# Designing a minibinder against an HsdR N-terminal domain protein

This site posed a mixed chemical problem: greasy side chains, which are best shielded from water, lay among charged residues and backbone groups that need polar partners. The target was a type I restriction enzyme HsdR N-terminal domain-containing protein from a Flavobacteriia bacterium. All structures and outcomes here were predicted by computation, and none was tested experimentally.

Target sequence: MFHKLSFPATELKLQKKEAKIQVFCLIRKKWLNLTPEEWVRQHVIAYLIRSQQIPASRIAVEKSFHYHDRKKRWDIVSYDGHGQPEILVECKAPEVPVTEETLHQISAYQHVVKARKLILTNGIDCLSFDGIRWHRGIESI

Starting minibinder, 67 residues: QFSLTDEIIIAVQYSDEFRGEFENLMKKLEELLKGDPGDPEVQRQIRKVRAQMWEAEYQAIMKLLDQ

Backbone model:
């Protein structure tokens, strides 16, 4: 199996600029240089919008939260209809392994942020934590 | 600017121009995945092959954008 993400195929806007490929982000409303991690991030955003039917207006990218003396930035945050964080996502490039140990390290933030779900993905593997159990696969989102 | 789907990009990767490179990288990756997942050298080689696959995909997309 070659380099194919586990997320549904999606249409992405691409352009060439200054000998680089750029991808358009619907959330940030700008062109970004295409990297392996940005490729994953854009597929996750599309999945949240199209498959989970979350409006783009309820999605933030590169959002930080405070926890005591620490600050945690999440790649993607979705909000519920009351303005509360619901889904928090950490994205990695496809070549970076996704492990339960990494998810355990970030799960410490769940009870402070009160999100329904934490997600760690490299676009091939997906781990989620719902506050009680760990789940594997994109269907757990 | 162009709108591309993963399916179109995959089709270019398996075109006559790029297919040999992608098939060679896929065979190498498949063999490495049979190795010991706890071996740091096996994991390093897997990451290297995945990075090479990304670079090949990037060049295929660049070709599409150049038309």
């Amino acid at each position: 199996m070659f380099h194919k993400l586990s997320f549904p195929a999606t249409e992405l806007k691409l352009q060439k600029k200054e000998a680089k490929i750029q991808v358009f982000c619907l959330i940030r409303k700008k062109w970004l240089n295409l990297t392996p991690e940005e490729w994953v991030r854009q597929h996750v955003i599309a999945y949240l919008i199209r498959s989970q039917q979350i409006p783009a207006s309820r999605i933030a990218v590169e959002k930080s939260f405070h926890y005591h003396d620490r600050k945690k930035r999440w790649d993607i945050v979705s909000y519920d209809g009351h303005g509360q964080p619901e889904i928090l996502v950490e994205c990695k490039a496809p070549e970076v392994p996704v492990t339960e140990e990494t998810l355990h390290q970030i799960s410490a933030y769940q009870h402070v942020v009160k999100a329904r779900k934490l997600i760690l993905t490299n676009g091939i593997d997906c781990l989620s934590f719902d506050g009680i159990r760990w789940h594997r696969g994109i269907e757990s989102i | 600017q162009f709108s591309l789907t993963d399916e179109i990009i995959i089709a270019v990767q398996y075109s006559d121009e790029f297919r040999g490179e992608f098939e060679n990288l896929m065979k190498k990756l498949e063999e490495l995945l049979k190795g010991d997942p706890g071996d740091p050298e096996v994991q390093r080689q897997i990451r290297k092959v995945r990075a090479q696959m990304w670079e090949a995909e990037y060049q295929a997309i660049m070709k599409l954008l150049d038309q």

The binder's opening loop and first helix lay along target residues Ala9 to Gln15, while its third helix reached target Lys16, Ile21, Trp39 and Glu95. In each round, a script applied swaps to the best design so far, and the variant was judged against that design. Only favorable variants were carried forward. Below, residues belong to the binder unless marked as the target's.

Round 1. Aspartate went in place of Glu7, leucine in place of Tyr14 and phenylalanine in place of Tyr58. Glu7 had grazed target Ala9, Tyr14 had no regular partner, and Tyr58, in the third helix, had rested on target Ile21 and hydrogen-bonded to its backbone. The combination was computed to be strongly unfavorable. No reliable binding arrangement emerged, possibly because phenylalanine lacks tyrosine's hydrogen-bonding hydroxyl.

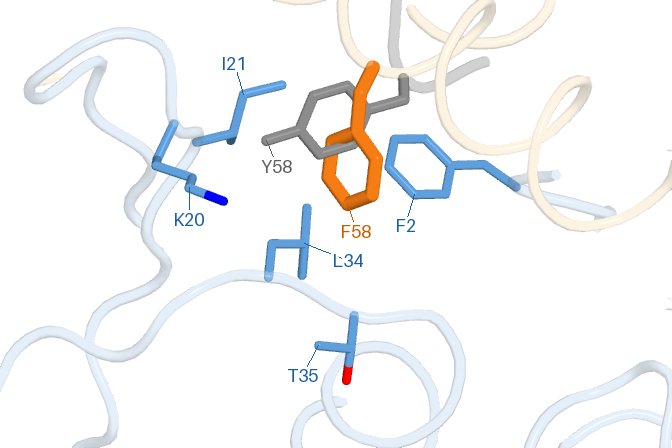
Phenylalanine (orange) in place of Tyr58 (gray), with target Phe2, Ile21 and Leu34 (blue). The close-ups each come from a single predicted structure, whose polar contacts are dashed; the text follows the consensus of the predictions, so the two can differ.

Round 2. Glutamate was tried in place of Ile9, and aspartate in place of Arg50. Ile9 had leaned from the first helix onto target Trp39, and Arg50 from the third onto target Glu95. These swaps were computed to be unfavorable. The binder shifted, losing loop contacts, and Glu9 made no lasting contact. Asp50 stayed against target Glu95, where the like charges probably repelled.

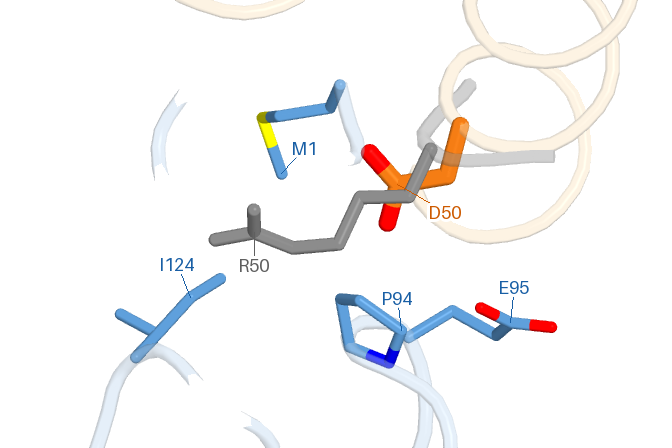
Aspartate in place of Arg50, with target Pro94, Glu95 and Ile124.

Round 3. The first helix received asparagine in place of Glu7 and glutamate in place of Gln13. The old residues had only brushed target Ala9 and Phe2, respectively. The computed effect was about neutral. Neither newcomer engaged the target, and the binder moved, trading loop contacts for packing between Asp66 and target Lys16. The gains and losses may have balanced.

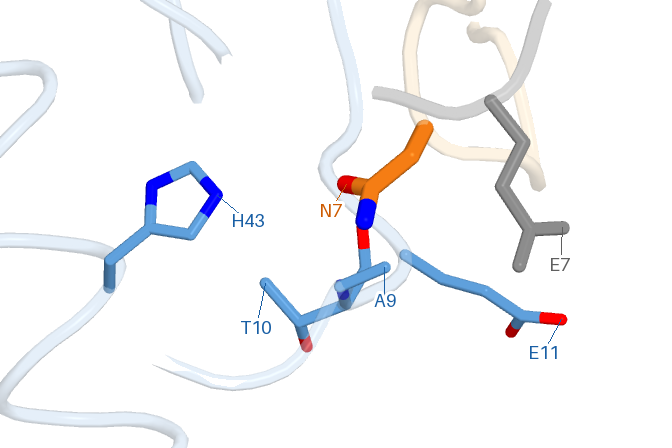
Asparagine in place of Glu7 near target Ala9 and Glu11, with the old binder overlaid on the new pose.

Round 4. Histidine went in place of Ser3, a loop residue resting on target Glu11, and isoleucine in place of Ala51, an unengaged third-helix residue. The pair was computed to be favorable, and both were kept. His3 only skimmed target Leu12 and Leu14, and Asp6 stopped packing against target His43, but Ile51 reached target Glu95. Isoleucine's greater reach plausibly helped, although neither swap was tested alone.

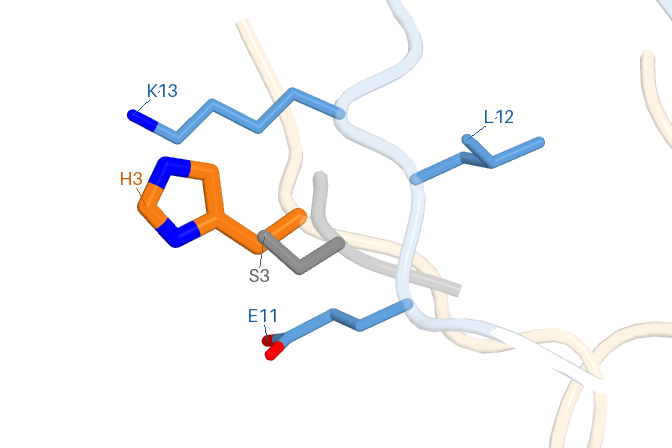
Histidine in place of Ser3, with target Glu11, Leu12 and Lys13.

Round 5. The loop took histidine in place of Phe2 and lysine in place of Leu4, residues that by then only grazed target Lys13 and Glu11, respectively. This was computed to be unfavorable. Neither new residue held a contact, and the binder slid, separating Ile9 from target Phe2. The hydrophobic originals may have helped position the loop.

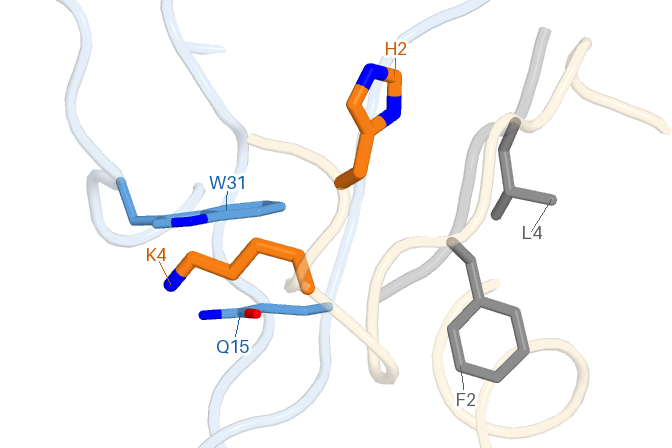
Lysine in place of Leu4 and histidine in place of Phe2 near target Gln15 and Trp31, with the old binder overlaid on the new pose.

Round 6. Glutamine stood in place of Arg50, the neighbor of target Glu95, and phenylalanine in place of Leu65, which had nestled against target Gln15, Lys16 and Ile21 late in the third helix. The result was computed to be highly unfavorable. The binder could not be placed with confidence. A lost positive charge or an oversized ring could have been responsible.

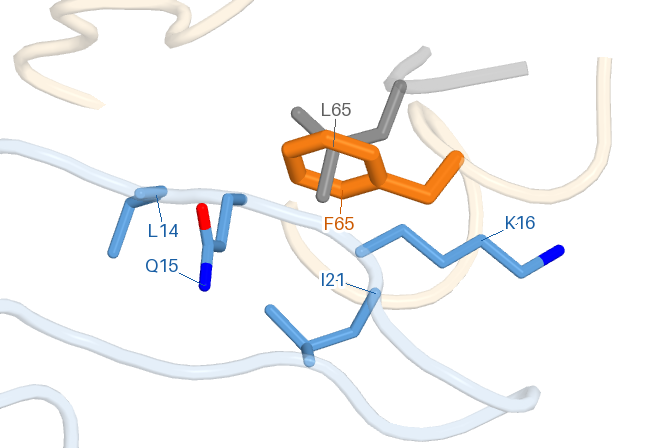
Phenylalanine in place of Leu65, with target Gln15, Lys16 and Ile21.

Round 7. Tyrosine came in place of Phe2, which had brushed target Lys13, and valine in place of Met26, which had met target Met1 from the second helix. The swaps were computed to make little difference and were dropped. Tyr2 settled against target Lys13 and Asp6 formed a salt bridge with target Lys4, perhaps offsetting the contact lost at position 26.

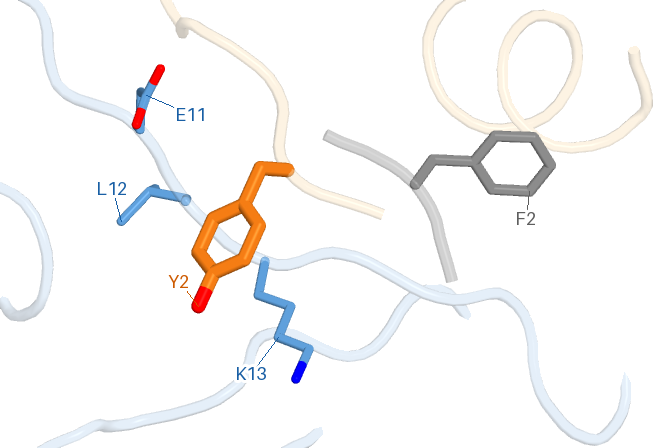
Tyrosine in place of Phe2 near target Glu11 and Lys13, with the old binder overlaid on the new pose.

Round 8. This round put proline in place of Arg50, beside target Glu95, and serine in place of Asp66, the salt-bridge partner of target Lys16. It was computed to be strongly unfavorable, and no dependable complex was found. Proline lacks a backbone amide hydrogen and probably disturbed the helix, while serine could not preserve the charge pair.

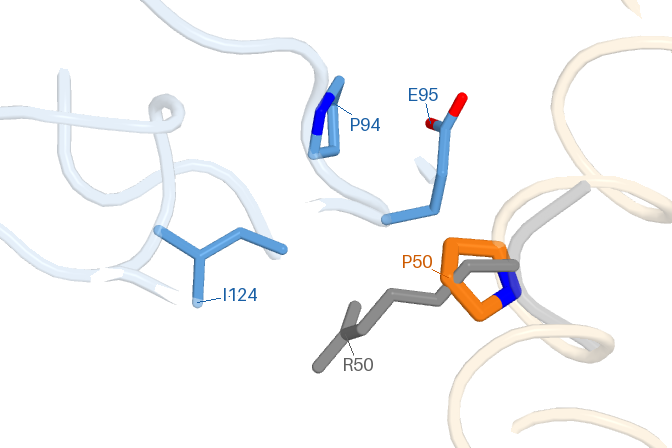
Proline in place of Arg50 near target Glu95 and Ile124, with the variant overlaid on the earlier pose.

Round 9. Serine went in place of Thr5, which had skimmed target Thr10 and Leu12 from the start of the first helix, and histidine in place of Arg50, against target Glu95. Together they were computed to be unfavorable. Ser5 touched the target only lightly, and Ile9 left target Phe2. His50 still met target Glu95 but, being mostly uncharged, presumably complemented it less well.

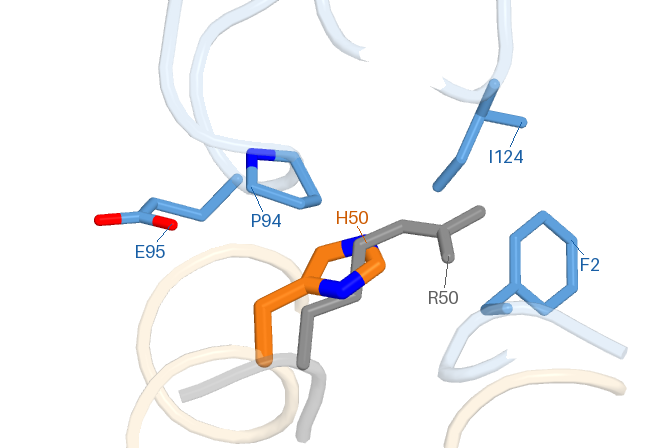
Histidine in place of Arg50, with target Pro94, Glu95 and Ile124.

Round 10. The swaps were leucine in place of Ile10, leucine in place of Ile51 and arginine in place of Leu65. Ile10 had no lasting partner, Ile51 had touched target Glu95, and Leu65 had covered target Gln15, Lys16 and Ile21. The set was computed to be very unfavorable. The binder's position became uncertain, perhaps because arginine brought positive charge beside a lysine and a nonpolar surface.

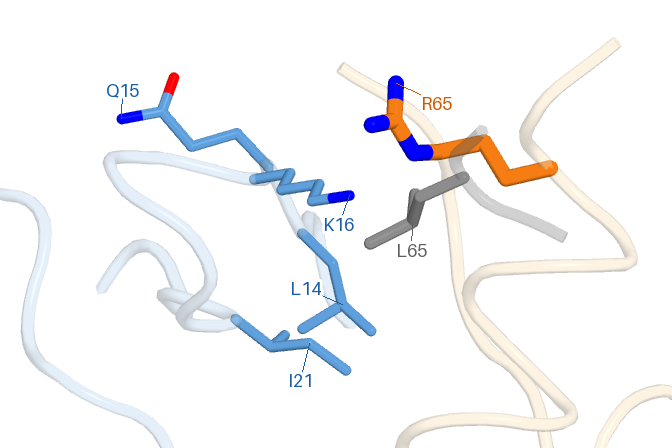
Arginine in place of Leu65, with target Gln15, Lys16 and Ile21.

Round 11. Glutamine was tried in place of Asp6, and glutamate in place of Met26. The originals had rested on target Ala9 and Met1, respectively. Computed to be favorable, this variant became the best design so far. Gln6 only grazed target Glu11 and Glu26 held no contact, but Phe2 reached target Trp31, and His3 and Thr5 paired their backbones with target Leu12's strand, at target Leu14 and Leu12 respectively. The benefit therefore seemed indirect, arising from a better-seated opening segment.

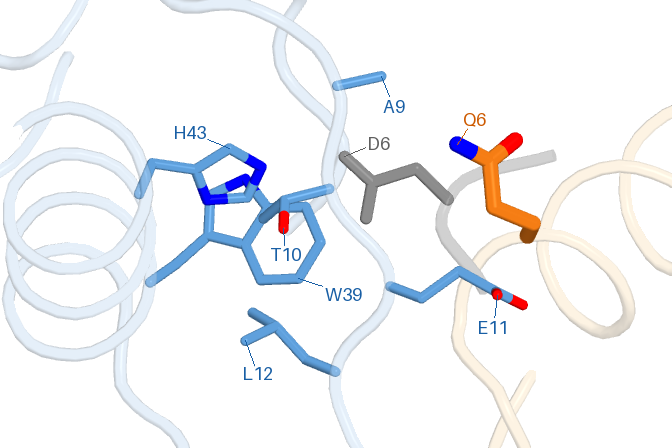
Glutamine in place of Asp6, with target Ala9, Glu11 and His43.

Round 12. The third helix received methionine in place of Arg50, tryptophan in place of Tyr58 and glutamine in place of Met62. Arg50 had contacted target His3, Glu95 and Ile124; Tyr58 had bonded to target Ile21; and Met62 had lain across target Lys16 and Ala19 to Ile21. The change was computed to be severely unfavorable. It left no trustworthy arrangement, plausibly because both arginine's charge and tyrosine's hydroxyl were gone.

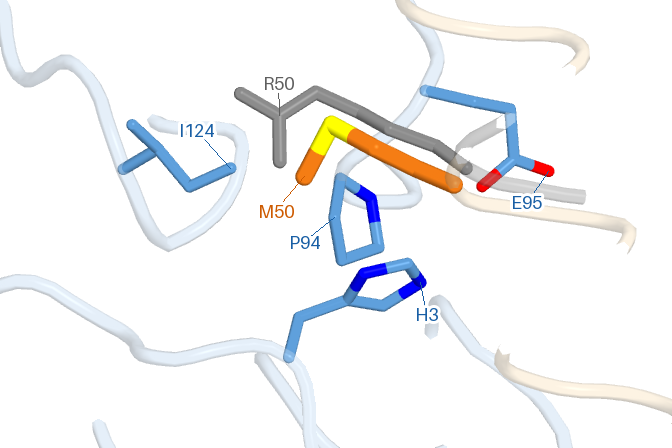
Methionine in place of Arg50 near target His3, Glu95 and Ile124, with the variant overlaid on the earlier pose.

Round 13. Serine went in place of both Thr5 and Glu30. Thr5 had hydrogen-bonded to the backbone of target Thr10 and Leu12, whereas Glu30 had no regular target partner. The outcome was computed to be unfavorable. Ser5 bonded to target Thr10 and His43, His3 switched from target Leu14 to Leu12, and Phe2 left target Trp31. This two-residue slip in backbone pairing probably accounted for the cost.

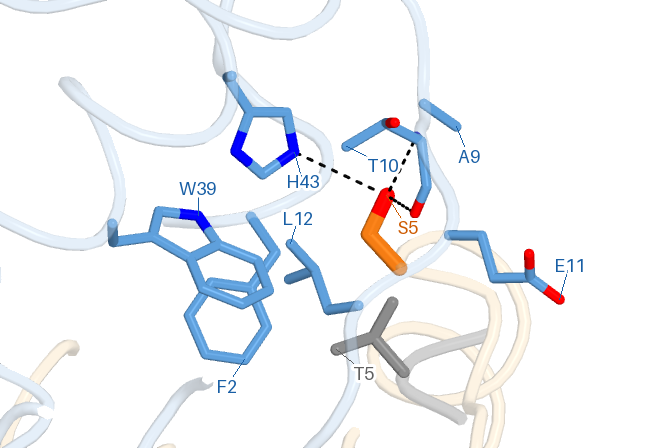
Serine in place of Thr5, with target Thr10, Leu12, Trp39 and His43.

Round 14. Threonine stood in place of Ile51, next to target Glu95, and serine in place of Tyr58, the partner of target Ile21. These swaps were computed to be strongly unfavorable. No binding geometry could be trusted. Serine retained a hydroxyl but was probably too short to reproduce tyrosine's hydrogen bond or packing.

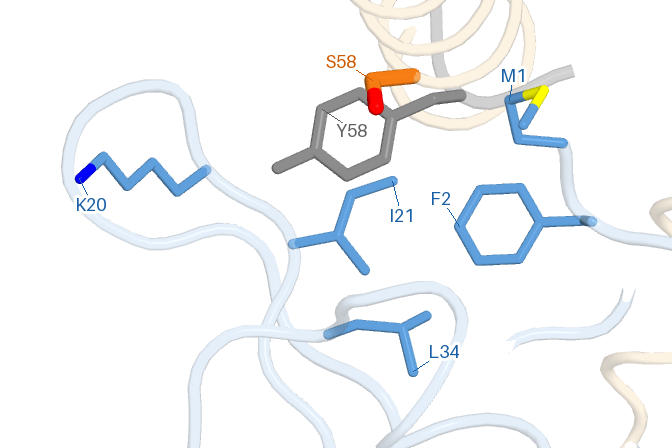
Serine in place of Tyr58, with target Phe2, Ile21 and Leu34.

Round 15. Valine came in place of both Ile8, which had touched target Leu14, and Glu57, which had hydrogen-bonded from the third helix to the backbone of target Met1 and Phe2. The variant was computed to be unfavorable. Neither valine kept a contact, and the binder shifted. Valine's short, nonpolar side chain cannot accept hydrogen bonds, which likely released the target's N-terminus.

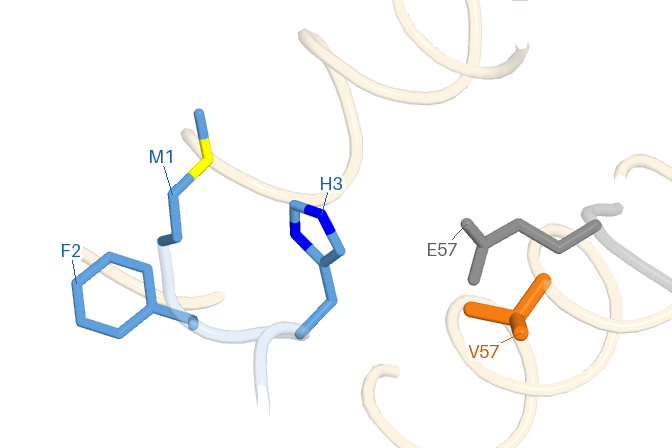
Valine in place of Glu57, with target Met1, Phe2 and His3.

Round 16. This round put tryptophan in place of Phe2, phenylalanine in place of Arg50 and leucine in place of Ile51. Phe2 had lain against target Lys13 and Trp31, and the other two against target Glu95. The trio was computed to be highly unfavorable. All three still touched the target, but the backbone pairing with target Leu12 and Leu14 disappeared. Nonpolar packing apparently could not replace those bonds and arginine's charge.

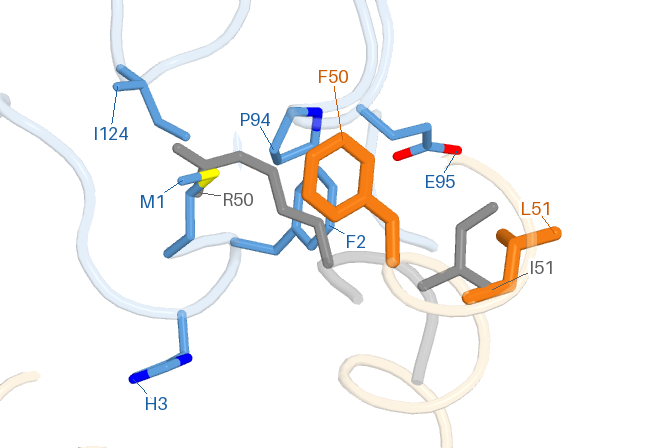
Phenylalanine in place of Arg50 and leucine in place of Ile51, with target Met1, Phe2 and Glu95.

Round 17. Serine went in place of Thr5, threonine in place of Val49 and aspartate in place of Met62. Thr5 had bonded to target Thr10 and Leu12, Val49 had been unengaged, and Met62 had covered target Lys16 and Ala19 to Ile21. The set was computed to be favorable and was kept. Ser5 preserved threonine's bonds, Asp62 formed a salt bridge with target Lys16, and Ile9 and Glu57 gained contacts with target His3. The new charge pair may have helped, though its contribution was not isolated.

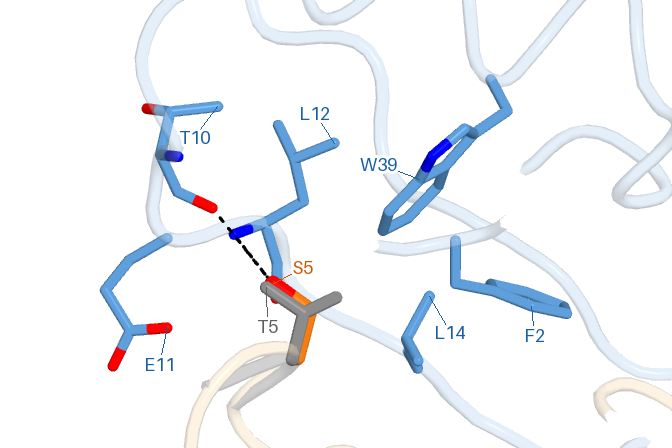
Serine in place of Thr5, with target Thr10, Leu12, Leu14 and Trp39.

Round 18. The swaps were phenylalanine in place of Glu57, leucine in place of Asp62 and valine in place of Leu65. Glu57 had bonded to target Phe2 and His3, Asp62 had paired with target Lys16, and Leu65 had touched target Lys16 and Ile21. They were computed to be very unfavorable. Phe57 and Leu62 offered only packing, and Val65 fell short of target Ile21. Giving up the polar interactions was a likely cause.

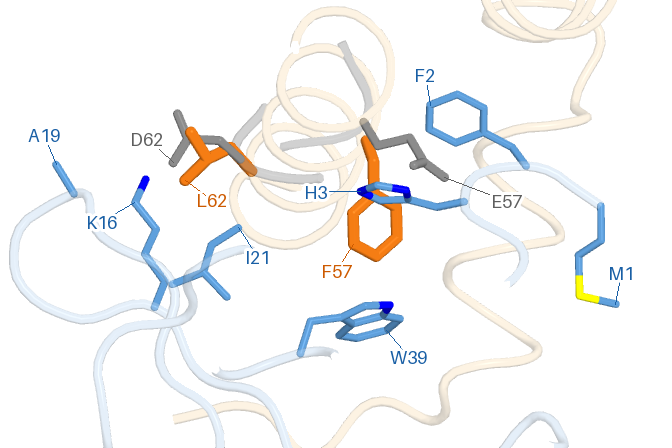
Phenylalanine in place of Glu57 and leucine in place of Asp62, with target Phe2, Lys16, Ile21 and Trp39.

Round 19. Histidine was tried in place of Gln1, which had grazed target Gln15, and serine in place of the unengaged Glu30. The pair was computed to be strongly unfavorable. Neither new residue held a contact, so the interface did not explain the result. Ser30 had also featured in round 13, hinting at a role for Glu30 within the binder.

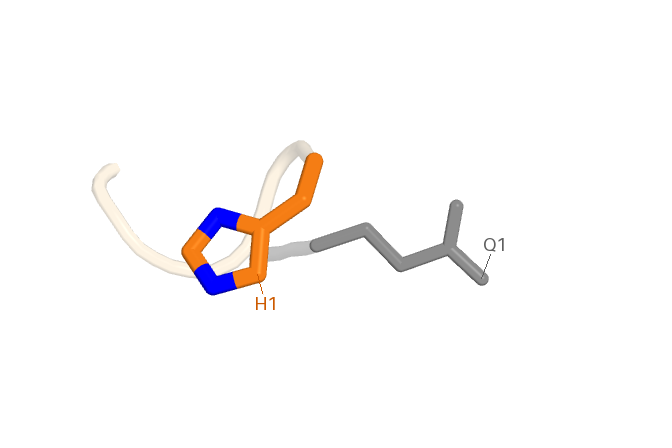
Histidine in place of Gln1, with no target residue close enough to draw.

The best design overall came from round 17 and was computed to be far more favorable than the start, with a confidently predicted interface. It carried His3, Ser5, Gln6, Glu26, Thr49, Ile51 and Asp62.

Final sequence: QFHLSQEIIIAVQYSDEFRGEFENLEKKLEELLKGDPGDPEVQRQIRKTRIQMWEAEYQAIDKLLDQ

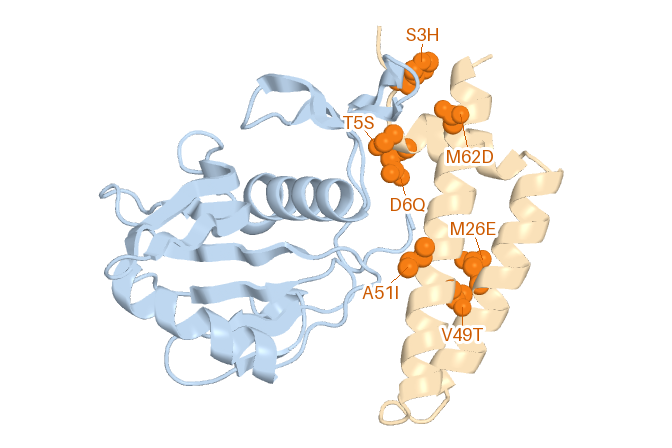
The final complex, with the target pale blue, the binder pale orange and the changed side chains as orange spheres.

For this target, the predictions favored an opening segment that paired its backbone with target Leu12 and Leu14 through positions 5 and 3. Supporting it were an aromatic ring at position 2, a small hydroxyl-bearing residue at 5 and a nonpolar one at 9. Serine at 5 appeared in both favorable and unfavorable variants, so its value seemed to depend on context.

Along the third helix, the predictions favored a hydrophobic center with polar partners around it. Trp54 and Ile61, never varied, joined Tyr58 and Leu65 in covering target Phe2, Ile21 and Trp39. Positively charged Arg50 and branched Ile51 faced target Glu95, Glu57 hydrogen-bonded to the target's N-terminus, and acids at 62 and 66 paired with target Lys16. Every variant that replaced Arg50, Glu57, Tyr58 or Leu65 was computed to be unfavorable, although each included other swaps. The predictions thus favored keeping those four, and avoiding proline within the helix, like charges across the interface, and greasy side chains where hydrogen bonds or salt bridges had formed.